Target, the ribosome assembly RNA-binding protein YhbY from a Gammaproteobacteria bacterium: MHLTGKQKRSLRGMAHDKKPVVSIGSQGLSESVLSEIEIALEHHELIKIKLPAGNKEERSEMLTKACSETLSEPIQLIGRVGVLFRKAKKSKIEFA

Starting nanobody, numbered sequentially along the chain: EVQLVESGGGLVQAGGSLRLSCVASGITVEDSMLAWYRQPPGNERDWVATIRDDETKYADSVKGRFTVSRDNAKNTLYLQMNSLEPEDTATYYCWDVYRRIWGQGTLVTVSS

Modelled complex:
């Protein structure tokens, strides 16, 4: 999936008031965590996840890995919170 | 019940090619989110590639050498592995992301 800059800005706006729905703990991207992310993406399309403690590079790498393994797009990373987007089979989020 | 059965592993010389198959039952590969993972001897399971609909992504270590494809008529997921290196030695597993189901794995050994 390819998102334009305008689409990413719109998604960041939509995500602003959302709360993380999945947390990645010290065990990392376990089988269980990936399945939780997958279910959340299919239900909500745009979700926040909490990344494990670490430096900025480690958090960025974890977000990239999670997105690659779930075929989602990284929308934003602020502190320990990453924003992910993937269109569900029945799309819920529309762009103008 | 859902089953995934991998096959096609074996011994191959470095630089060679193999095609792995994952035959599914109880699901339709066309409607599923499927992935290939591999576990090198003595190491943790590593992600290789994921496919959903027409979108695929690959780990950087295999990009350009490995290709995922599906044959919906045979309900089979494939992994074409070209330009194999000894570092590709691993047991390869297919994974149904939605249902959290692993296949049994197929061993690939790449000799120098």
């Amino acid at each position: 999936m390819h998102l334009t800059g305008k689409q990413k800005r719109s998604l960041r706006g939509m995500a602003h008031d959302k709360k993380p729905v999945v947390s990645i703990g010290s065990q990392g991207l376990s089988e269980s965590v990936l399945s939780e992310i997958e279910i959340a993406l299919e239900h909500h399309e745009l979700i926040k996840i909490k990344l494990p403690a670490g430096n900025k590079e480690e958090r960025s790498e974890m977000l990239t890995k999670a997105c690659s393994e779930t075929l989602s797009e990284p929308i934003q990373l602020i502190g320990r919170v990453g924003v992910l987007f993937r269109k569900a089979k029945k799309s819920k989020i529309e762009f103008a | 019940e859902v089953q995934l059965v991998e096959s096609g592993g074996g011994l191959v010389q470095a630089g060679g090619s193999l095609r792995l198959s994952c035959v599914a039952s109880g699901i339709t590969v066309e409607d599923s989110m499927l992935a290939w993972y591999r576990q090198p001897p003595g190491n943790e399971r590593d992600w290789v590639a994921t496919i959903r609909d027409d979108e695929t992504k690959y780990a950087d270590s295999v990009k350009g050498r490995f290709t995922v494809s599906r044959d919906n008529a045979k309900n089979t997921l494939y992994l074409q592995m070209n330009s194999l290196e000894p570092e590709d030695t691993a047991t390869y597993y297919c994974w149904d992301v939605y249902r959290r189901i692993w296949g049994q794995g197929t061993l690939v050994t790449v000799s120098s």

All structures and outcomes described here were computed rather than measured, with each predicted complex scored at its interface.

## Mutant 1: R52→F

In the binder's CDR2, R52 formed a salt bridge with target E42, hydrogen-bonded to the K87 backbone and lay against R86 despite their like charges. Replacing it with phenylalanine was predicted to be harmful. The model found no reliable pose, probably because an aromatic ring could supply neither polar interaction. The starting design remained the current lead.

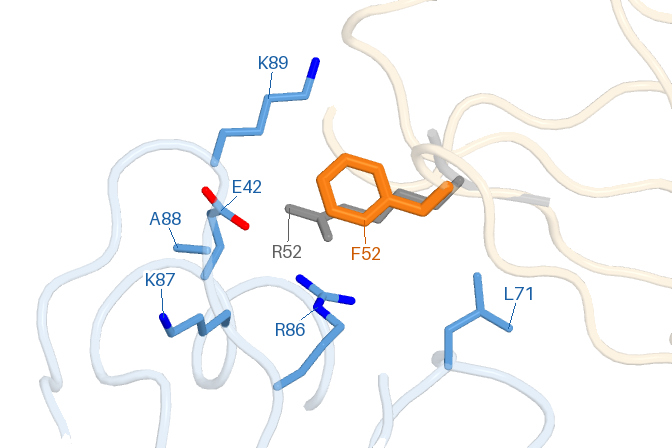
R52→F near target E42, R86 and K87, with the old side chain gray, the new one orange and target residues blue. Dashes in these pictures mark polar contacts in a single prediction; only those that persist from model to model count as bonds in the text.

## Mutant 2: K57→Y

Tyrosine replaced K57, a CDR2 residue that rested on target S68 and L71. This mutant was inferior by the score and could not be placed with confidence. A rigid ring may have fitted less well than a flexible, positive side chain near the target's acidic E73.

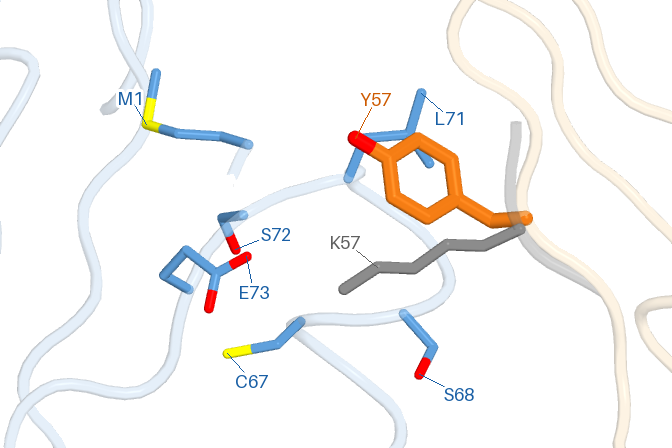
K57→Y, laid onto the earlier pose, beside target S68, L71 and E73.

## Mutant 3: R52→Q

Binder R52, the partner of target E42, R86 and K87, was changed to glutamine. By the model, the mutant was less likely to bind, and its position was uncertain. Glutamine can donate hydrogen bonds but is shorter and uncharged, which suggested that polarity alone was insufficient here.

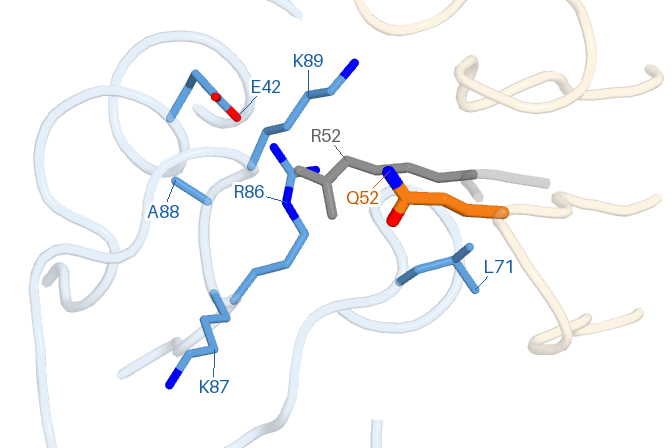
R52→Q with target E42, R86 and K87.

## Mutant 4: R52→Y

The same arginine, linking target E42 to the K87 backbone, was exchanged for tyrosine. The substitution was predicted to be deleterious. No dependable complex emerged, so a long side chain with a hydroxyl apparently could not replace the charged group either.

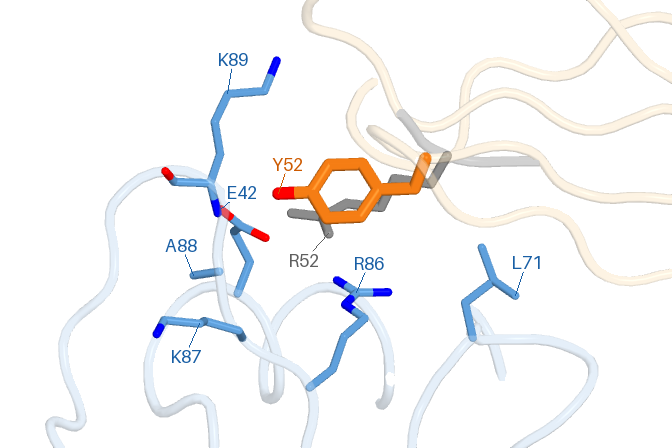
R52→Y alongside target E42, R86 and K87.

## Mutant 5: T50→S, T56→I and K57→R

Three CDR2 residues changed together. T50 had hydrogen-bonded to the backbone of target E69 and touched L71, T56 had only grazed L71, and K57 had lain against S68 and L71. The combination was predicted to be beneficial and became the current lead.

Binder S50 kept the threonine's contacts, and I56 stayed peripheral. R57 retained the lysine's packing while adding a salt bridge to target E73 and hydrogen bonds to the backbones of C67 and S72. Arginine's reach and multiple donors offered a plausible explanation, although no substitution was tested separately.

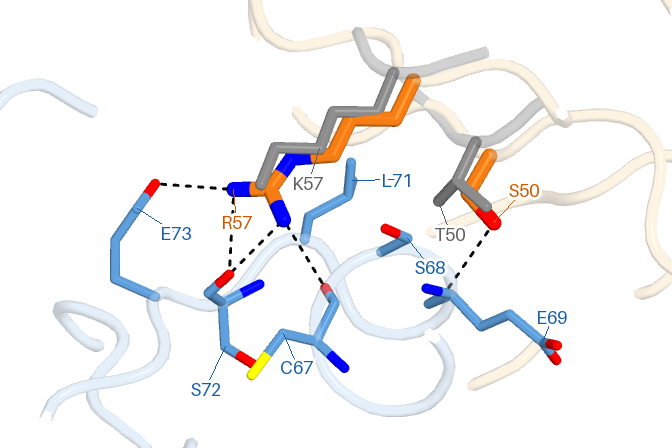
K57→R and T50→S with target C67, E69, L71, S72 and E73.

## Mutant 6: R57→T

Threonine replaced binder R57, which had engaged target C67, S68, L71, S72 and E73. The mutant was far inferior to the current lead by the score, with no well-defined pose. Short and neutral, threonine presumably could neither span the two backbone sites nor pair with the glutamate.

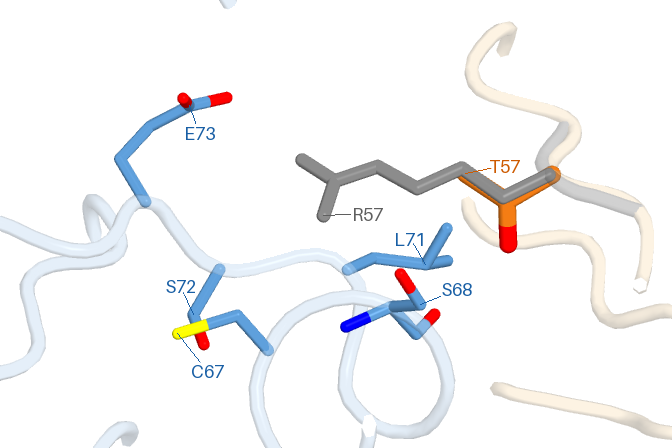
R57→T, superimposed on the earlier pose, near target C67, S72 and E73.

## Mutant 7: M33→E, S50→Y and R57→T

In CDR1, M33 had packed against target T70 and L71. In CDR2, S50 had contacted target E69 and L71, while R57 had held its network around E73. Changing all three was predicted to be very harmful, and the binding mode was unresolved. A charge beside leucine or a bulky ring in a small site may have contributed, but R57→T had already incurred a large penalty alone.

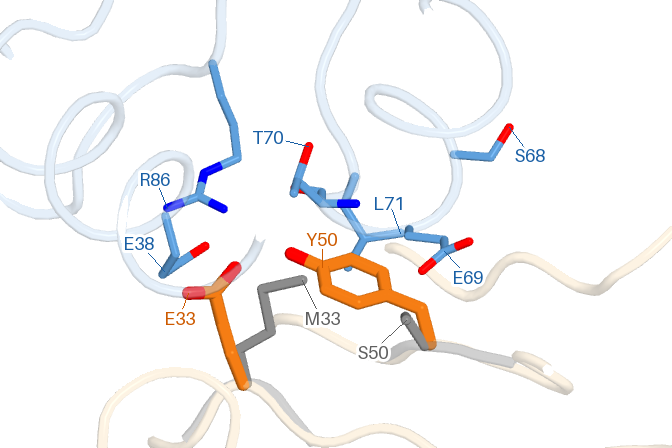
M33→E and S50→Y, laid onto the earlier pose, with target E69, T70 and L71.

## Mutant 8: I56→N

Asparagine replaced I56 in CDR2, which only brushed target L71. The model judged this mutant less likely to bind and gave it no trustworthy placement. So marginal a contact did not explain the result. Threonine and isoleucine are both β-branched and may have supported the local backbone better than asparagine.

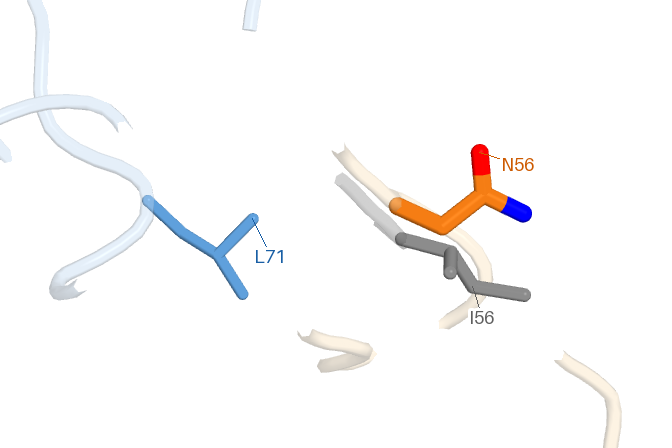
I56→N beside target L71.

## Mutant 9: R100→K

R100 in CDR3, which lay against S35 on a target helix, became lysine. This substitution was predicted to be helpful and joined the three CDR2 changes in the current lead.

K100 kept the contact with target S35, and the gains appeared elsewhere. Binder M33 now touched target E38, while binder V97 met L34 and made a backbone hydrogen bond to S35. The slimmer side chain may have let CDR3 settle closer to the helix without giving up its positive charge.

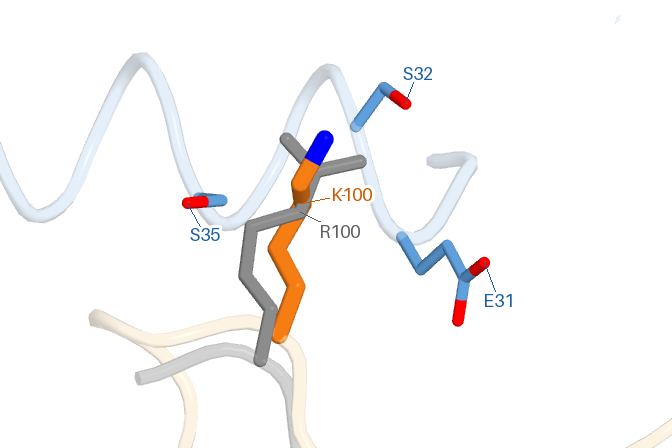
R100→K near target E31, S32 and S35.

## Mutant 10: R57→T, Y98→D and K100→R

Binder R57 had bonded to target C67, S72 and E73. In CDR3, Y98 had rested on target E38 and I39 and hydrogen-bonded through its backbone to S35, which binder K100 also touched. Together, the substitutions were predicted to be strongly deleterious. No reliable pose remained. Because threonine at 57 and arginine at 100 were already disfavored, the aspartate's share could not be determined.

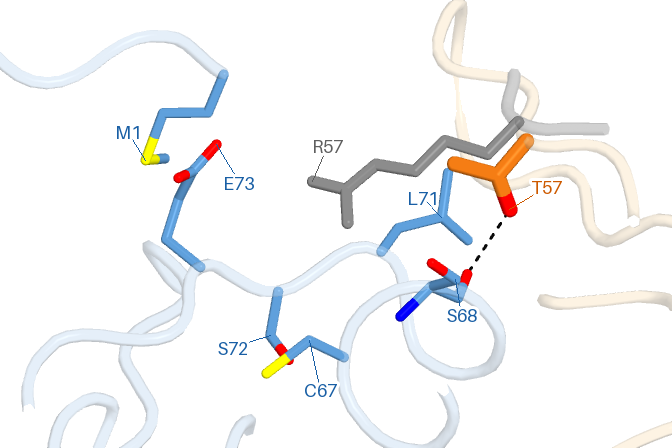
R57→T with target C67, S68, L71, S72 and E73.

## Mutant 11: W95→H

Histidine replaced W95, a CDR3 residue packed against target E31 and L34. By the model, binding became much less likely. H95 hardly reached E31, binder V97 lost L34, and both V97 and Y98 lost their backbone hydrogen bonds to target S35. The large indole probably helped seat this whole stretch of the loop.

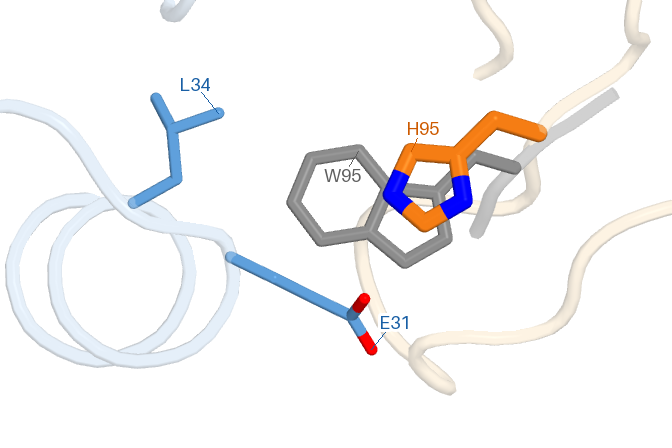
W95→H facing target E31 and L34.

## Mutant 12: S32→D

The binder's S32, in CDR1, had no persistent target contact. Changing it to aspartate was predicted to be highly harmful. D32 made no steady contact either, but binder M33 lost target E38, V97 lost L34, and Y98 lost its backbone bond to S35. Added negative charge near an acidic helix may have displaced the loops, though no direct contact established this.

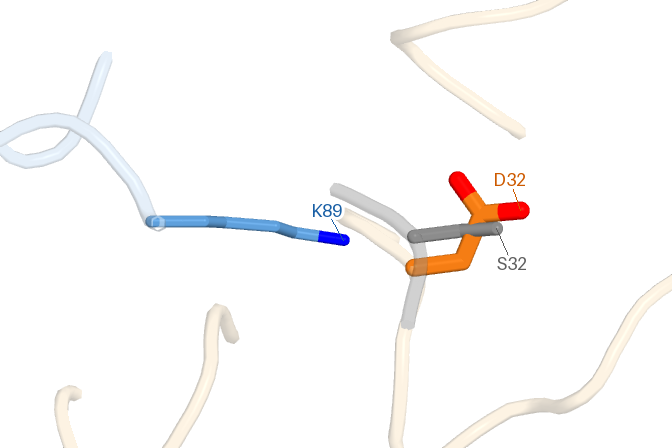
Binder S32→D with target K89.

## Mutant 13: I51→L, R52→E and K100→S

Binder I51, in CDR2, had skimmed target L71, while R52 had engaged E42, R86 and K87, and K100 had touched S35. The triple mutant was markedly inferior by the score and lacked a convincing pose. Charge reversal opposite target E42 was a likely cause, consistent with the other substitutions at 52, but its effect was not isolated.

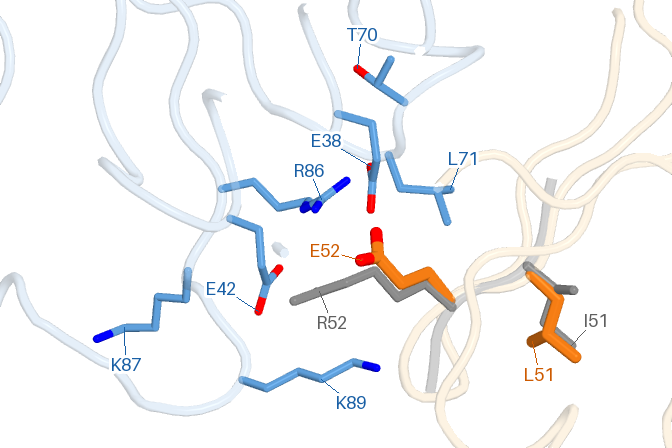
R52→E and I51→L, overlaid on the earlier pose, near target E42, L71, R86 and K87.

## Mutant 14: Y98→F

This substitution removed the hydroxyl from binder Y98, which had contacted target S35, E38 and I39. It was predicted to be severely deleterious. F98 lay against target E42 instead, binder W95 lost its packing on E31 and L34, and R52 lost its packing on R86.

The hydroxyl had no identified hydrogen bond, so the contacts did not readily explain the rearrangement. A polar ring tip may have suited the acidic surroundings better.

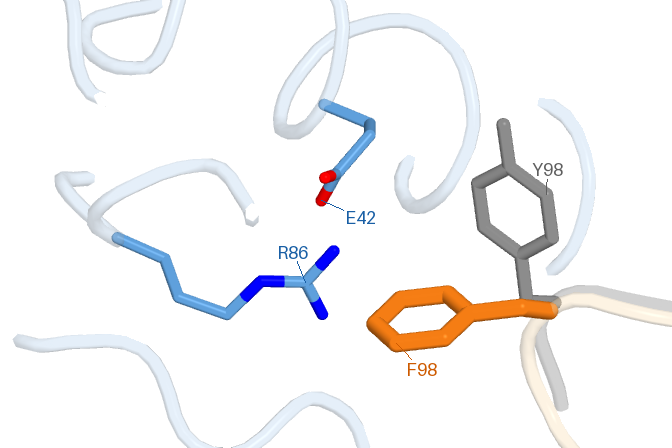
Y98→F near target E42 and R86, with the old binder laid onto the new pose.

## Mutant 15: S32→I

Isoleucine replaced binder S32, the CDR1 serine with no stable partner on the target. The mutant was far superior by the score and became the current lead.

I32 only grazed target K89, while binder Y98 gained packing against E42. These small changes did not fully account for the size of the gain. A branched, nonpolar residue may have organized the neighboring loops in a way that serine and aspartate could not.

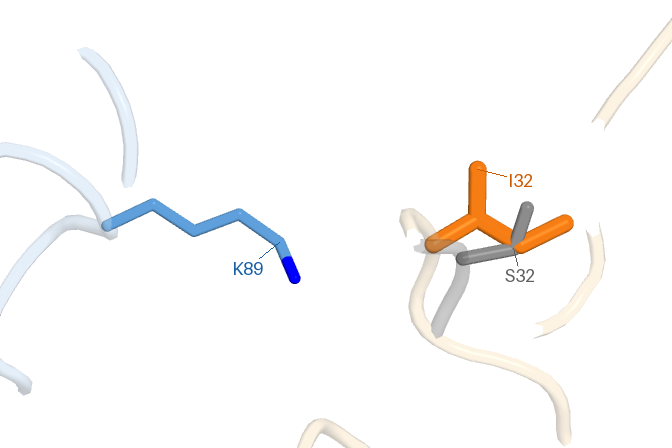
Binder S32→I beside target K89.

## Mutant 16: D31→E

The binder's D31, in CDR1, had hydrogen-bonded through its backbone to target K89. Lengthening it to glutamate was predicted to be roughly neutral, and the current lead kept aspartate. The new residue made only glancing contact with K89, suggesting that the hydrogen bond contributed little.

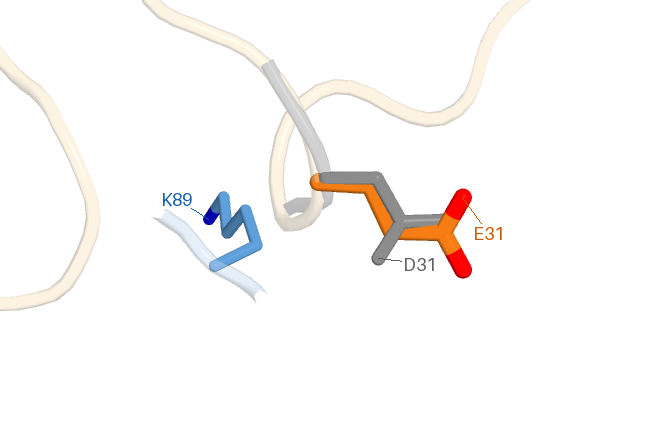
Binder D31→E next to target K89.

## Mutant 17: R52→F

Phenylalanine was introduced at binder position 52 again, now in the current lead, where arginine still contacted target E42, R86 and K87. The mutant was much less likely to bind, by the model. F52 had no lasting target contact, so the accumulated substitutions had apparently not made the arginine dispensable.

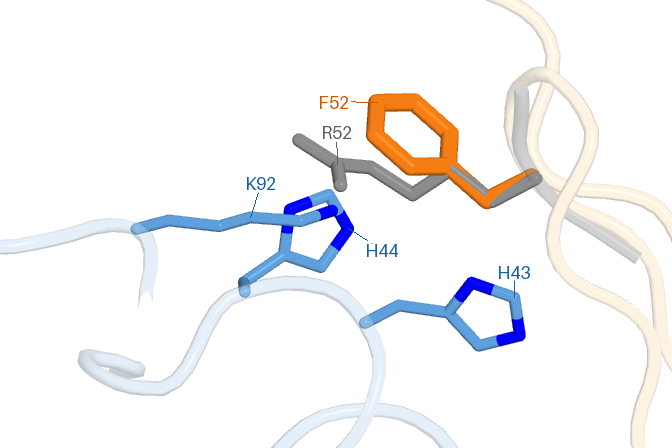
R52→F with target H43, H44 and K92, the old binder laid onto the new pose.

## The resulting design

The best design was mutant 15, which carried S32→I, T50→S, T56→I, K57→R and R100→K. It was far superior to the starting nanobody by the score, and its interface was predicted with confidence.

Final sequence: EVQLVESGGGLVQAGGSLRLSCVASGITVEDIMLAWYRQPPGNERDWVASIRDDEIRYADSVKGRFTVSRDNAKNTLYLQMNSLEPEDTATYYCWDVYRKIWGQGTLVTVSS

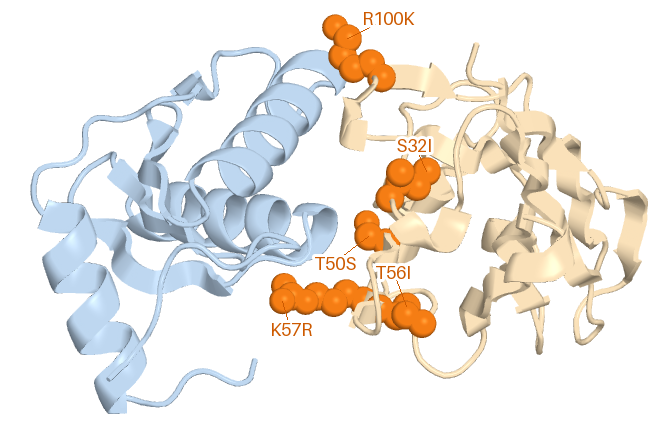
The whole final complex, with the target pale blue, the binder pale orange and side chains that differ from the start as orange spheres.

## What the predictions favored

The predictions favored two arginines in CDR2, each pairing with a target glutamate while also bonding to backbone: R52 with E42 and K87, and R57 with E73, C67 and S72. Nearby, nonpolar M33 and small, polar S50 covered target L71, although neither was varied alone.

Along the target helix from E31 to E42, the preferred binder residues were a large aromatic W95, tyrosine rather than phenylalanine at 98, and lysine rather than arginine at 100, with V97 adding packing. The unvaried framework also took part, with Y37 and W47 meeting target E69, and R45 and W102 meeting target E31. At the margins, isoleucine was favored at binder position 32, and over asparagine at 56, despite scant contact.

The changes to avoid, by these predictions, were removing the positive charge at binder position 52 or 57, shrinking the ring at 95, deleting the hydroxyl at 98 and placing aspartate at 32.